The starting design is a nanobody directed against an ester cyclase from Alphaproteobacteria. Its CDR3 lies among the target's loops and helices, with CDR1, CDR2 and several framework residues extending the contact. Every structure and outcome here is computed rather than measured, with designs ranked by scoring their predicted interfaces. Residues are numbered sequentially along each chain, not by an antibody scheme.

Target sequence: MTHDNSETLRRFIETVWNRGDLSNLGDFVGESYEIRHDPGDPWDGKTLTREGFAERVRVSRAPCPDQAFASVDMFDGGDRIAMTWTWRATHLGEIAGFAPTGKTIKMSGATVYFFKDGKICGHWQIADRLSVFRQLSASG

Starting nanobody: EVQLVESGGGLVQAGGSLRLFCAASGFTIGNYDIAWLRQAPGKRREWVALITYDGSTLYADSVKDRFTISRDNAKNTVSLQMNSLKPEDTAIYFCARVSVSYPTLWGQGTQVTVSS

In CDR3, Ser101 hydrogen-bonds to the target's Asp41 and Ser60, Tyr102 rests against target Pro42, Trp43 and Val59, and Val100 meets target Arg129 and Val132. The nanobody's Trp47, Leu50 and Leu58 gather around Phe133 on a target helix. This is the initial working design.

The first step changes leucine 50 to glutamate, valine 98 to alanine and serine 99 to glycine, and the variant ranks far lower. No reliable pose is predicted. A charge replaces the leucine that covered target Phe133, while CDR3 is trimmed where it met target Ala96 and Pro42. Any of these mutations could be responsible.

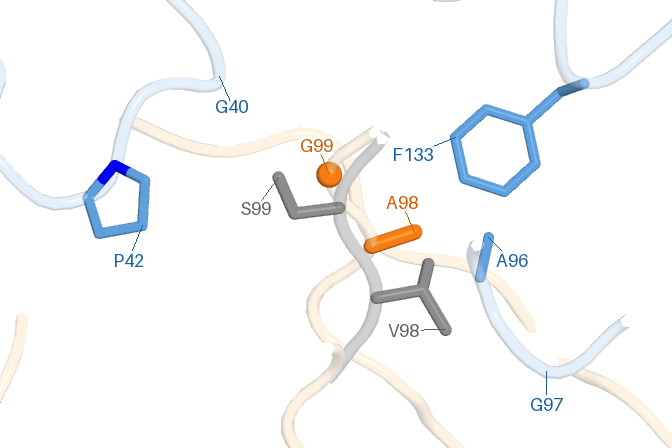
Serine 99 to glycine and valine 98 to alanine near target Pro42 and Ala96, with old side chains gray, new ones orange and target residues blue. The close-ups each come from a single predicted structure, whose polar contacts are dashed; the text follows the consensus of the predictions, so the two can differ.

Changing tyrosine 53 to valine leaves the score essentially level, and tyrosine stays. Its ring lay against target Pro39 and Gly40, whereas valine only grazes Gly40. The nanobody also loses Trp47's contact with Phe133 and Ser101's hydrogen bond to Asp41, so these interactions and the ring appear dispensable here.

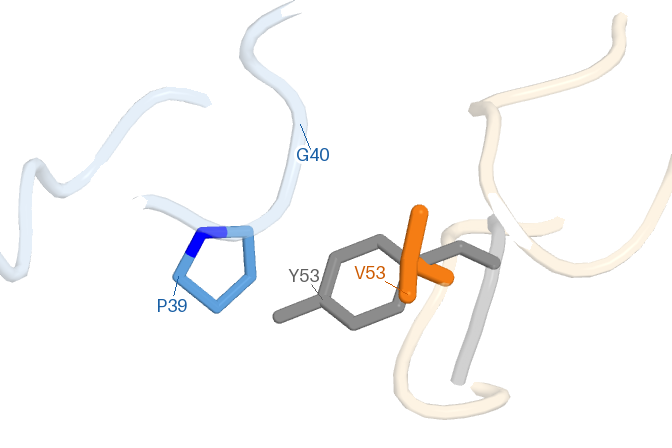
Tyrosine 53 to valine beside target Pro39 and Gly40.

Next come tyrosine 53 to glutamate, valine 98 to leucine and valine 100 to aspartate, a combination far inferior by the score. The model cannot place it with confidence. Two carboxylates replace side chains that packed against the target, and burying them may be costly, but their effects cannot be separated from the leucine's.

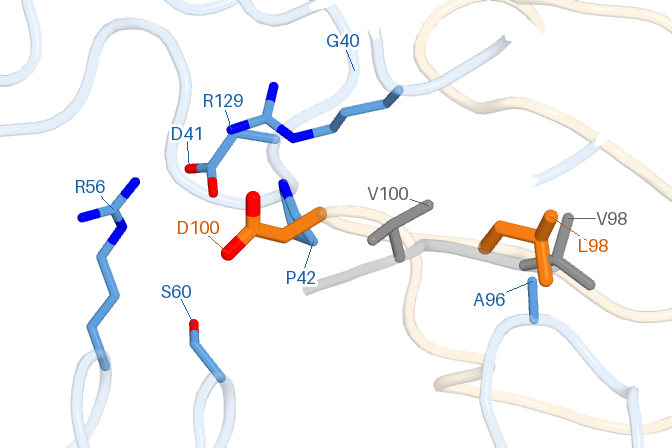
Valine 100 to aspartate and valine 98 to leucine, overlaid on the earlier pose near target Ala96 and Arg129.

Tyrosine 53 to aspartate, on its own, ranks far lower. Again no dependable pose emerges. Since valine is tolerated, loss of the ring is an unlikely explanation. More plausibly, a carboxylate is poorly suited to target Pro39 and Gly40, in a loop that already carries the acidic Asp41.

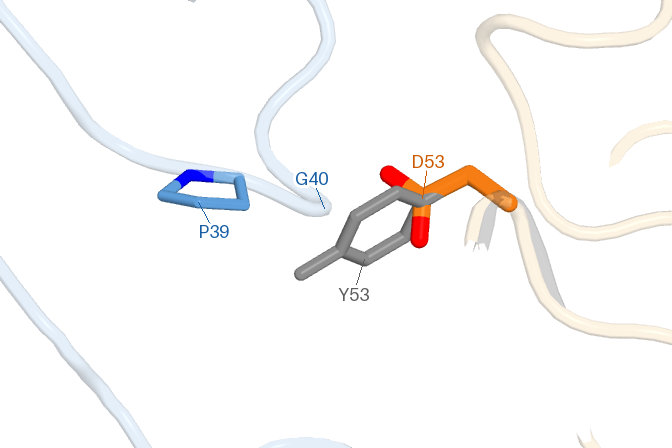
Tyrosine 53 to aspartate, overlaid on the earlier pose beside target Pro39 and Gly40.

With threonine 52 to arginine, tyrosine 53 to arginine and tyrosine 102 to asparagine, the design falls far down the ranking. Its placement is uncertain. Thr52 only brushed target Leu130, while the tyrosines covered largely nonpolar surfaces. Two adjacent long, charged side chains may be hard to accommodate, though this step isolates neither.

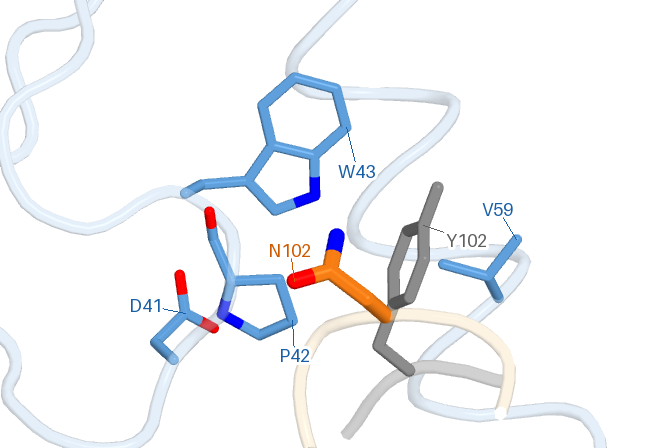
Tyrosine 102 to asparagine, overlaid on the earlier pose near target Pro42, Trp43 and Val59.

Leucine 50 to alanine, valine 100 to leucine and tyrosine 102 to phenylalanine give a far inferior score. The nanobody's Leu100 and Phe102 keep their predecessors' partners, but Ala50 no longer reaches target Phe133. The pose shifts, Trp47 also leaves Phe133, Tyr32 leaves Pro42, and Ser101 loses its bond to Asp41. Uncovering Phe133 is one possible cause.

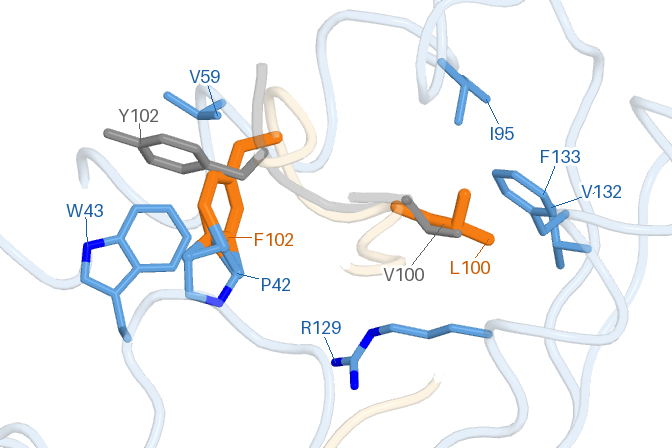
Valine 100 to leucine and tyrosine 102 to phenylalanine, with target Pro42, Trp43, Val59, Arg129 and Val132.

The following step makes tyrosine 32 to valine, leucine 50 to valine and leucine 58 to threonine, and ranks far lower. It yields no trustworthy pose. All three side chains shrink, and two of them packed against target Phe133. Shorter, branched replacements may leave that ring underpacked.

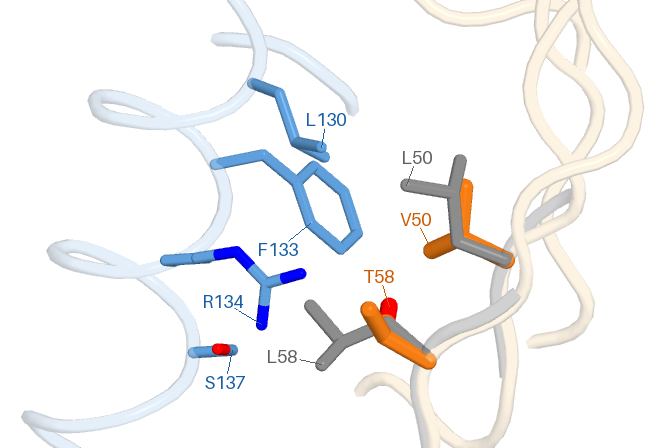
Leucine 58 to threonine and leucine 50 to valine, overlaid on the earlier pose near target Phe133 and Arg134.

Valine 98 to asparagine is far inferior by the score. Valine sat against target Ala96, and the variant has no convincing pose. An amide needs hydrogen-bond partners that a methyl group cannot offer, which suggests a preference for a nonpolar residue here. The branched valine may also help shape CDR3.

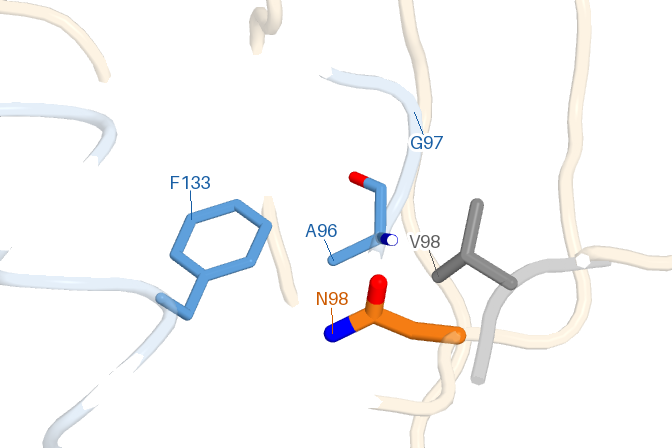
Valine 98 to asparagine near target Ala96, Gly97 and Phe133.

Serine 101 to threonine ranks higher and is carried into the working design. Threonine keeps both the hydrogen bond to target Asp41 and the backbone hydrogen bond to Ser60. Elsewhere, the nanobody's Leu58 gains contact with Leu130 while Trp47 loses Phe133. The extra methyl group may steady the loop without sacrificing the hydroxyl.

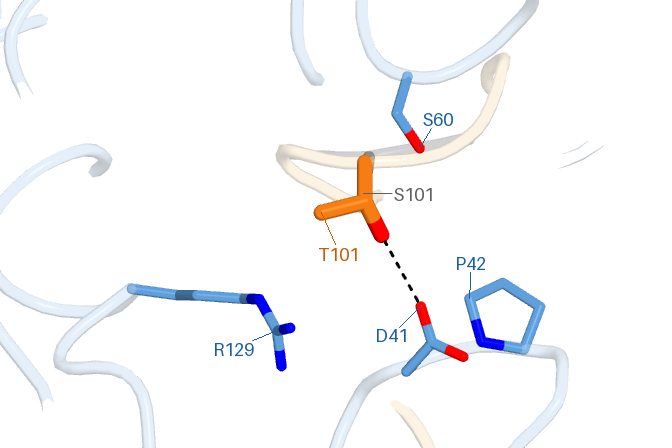
Serine 101 to threonine, with target Asp41, Pro42, Ser60 and Arg129.

On this new background, serine 99 to lysine drops the design far lower. The small serine fitted against target Pro42, whereas the lysine variant cannot be positioned reliably. There is probably too little room for a long, charged side chain, despite the acidic target residues nearby.

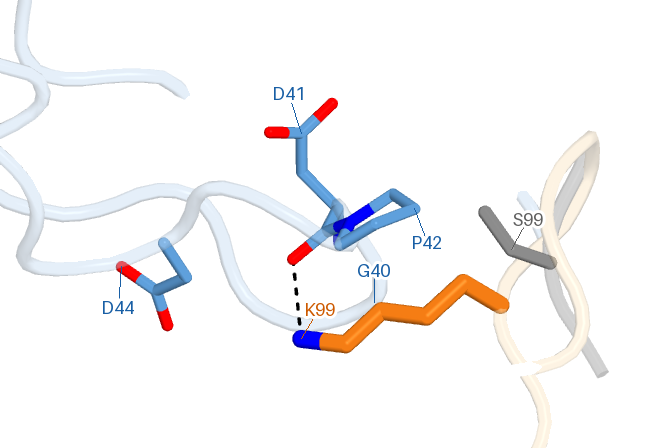
Serine 99 to lysine near target Asp41, Pro42 and Asp44.

Tyrosine 53 to glutamate, now tested alone, is inferior by the score. Glutamate makes only glancing contact with target Pro39, where tyrosine packed. The nanobody's Asp33 also loses Phe133, although Thr101 gains packing against Ser60. Like the aspartate result, this suggests that negative charge is unwelcome here.

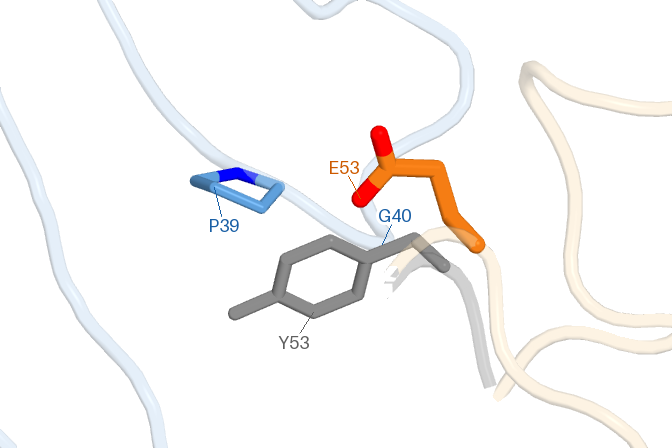
Tyrosine 53 to glutamate beside target Pro39 and Gly40.

Serine 56 to leucine, valine 100 to phenylalanine and threonine 101 to tyrosine together rank far lower. Yet many contacts appear: Leu56 packs against target Leu130, Phe100 adds Ile95, Tyr101 reaches Pro42 and Trp43, and new backbone hydrogen bonds form. Against this, position 101 loses its bond to Asp41, and the nanobody's Tyr32, Asp33 and Val98 lose packing. The two rings may distort CDR3, but the contacts alone do not explain so large a fall.

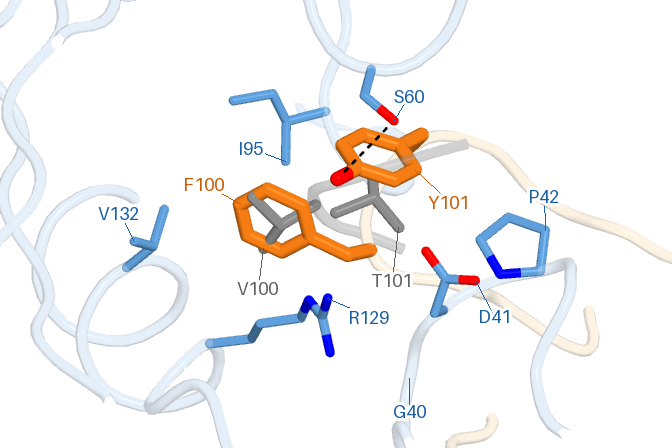
Threonine 101 to tyrosine and valine 100 to phenylalanine, with target Asp41, Pro42, Ser60, Ile95 and Arg129.

Arginine 97 to leucine proves far inferior by the score. Arginine scarcely touched target Pro42, and leucine scarcely touches Gly40. However, the nanobody's Tyr32 loses Pro42 and Val100 loses Phe133, suggesting that the arginine supports neighboring residues at the interface.

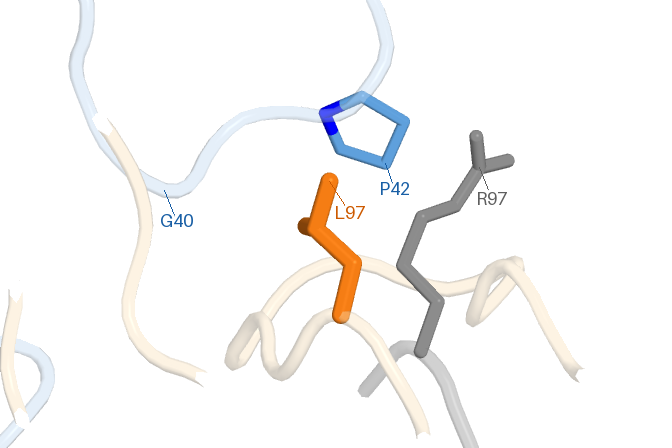
Arginine 97 to leucine near target Gly40 and Pro42.

Tyrosine 32 to valine, leucine 50 to methionine and tyrosine 102 to serine produce a superior score, and all three join the working design. Val32 only skims the target loop, Met50 retains Phe133, and Ser102 keeps Pro42 and Trp43 while giving up Val59. The nanobody's Thr52, Ser56 and Arg97 now pack against Phe133, Leu130 and Pro42, respectively, although Val98 loses Phe133 and Thr104 loses its bond to Gly97. Smaller side chains and a flexible methionine may let the surfaces settle together, but no single mutation can be credited.

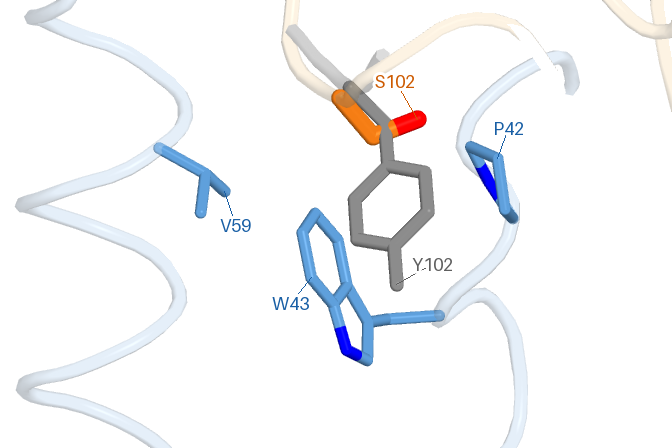
Tyrosine 102 to serine, with target Pro42, Trp43 and Val59.

Proline 103 to serine ranks about the same, and proline is kept. It packed against target Val59, which serine hardly reaches, so that contact seems to contribute little.

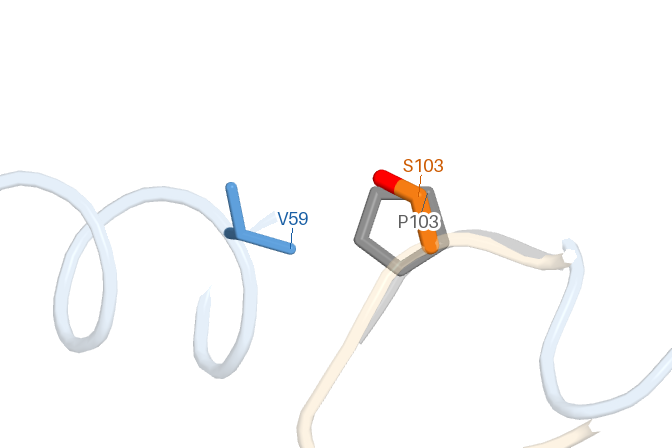
Proline 103 to serine beside target Val59.

The best design overall combines serine 101 to threonine, tyrosine 32 to valine, leucine 50 to methionine and tyrosine 102 to serine. It ranks far higher than the start, with a confidently predicted interface.

Final nanobody: EVQLVESGGGLVQAGGSLRLFCAASGFTIGNVDIAWLRQAPGKRREWVAMITYDGSTLYADSVKDRFTISRDNAKNTVSLQMNSLKPEDTAIYFCARVSVTSPTLWGQGTQVTVSS

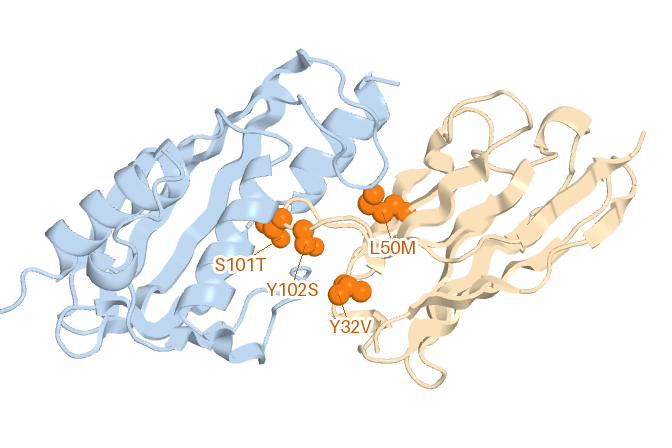
The final complex, with the target pale blue, the nanobody pale orange and the side chains that differ from the start as orange spheres.

For this target, the predictions favor a binder that covers Phe133 and Leu130 with substantial nonpolar side chains, such as Met50 and Leu58, while fitting a compact CDR3 against the Asp41–Trp43 loop. Within CDR3 they favor Arg97, valines at 98 and 100, a small residue at 99, and Thr101 bonding to the target's Asp41 and Ser60. Binder positions 32 and 102 need not be aromatic, at least alongside Met50, and position 53 accepts tyrosine or valine.

The predictions disfavor acidic residues at binder position 53, leucine at 97, asparagine at 98 and lysine at 99. Less certainly, because the mutations come in groups, they also disfavor shortening or charging position 50 and placing bulky rings at 100 and 101.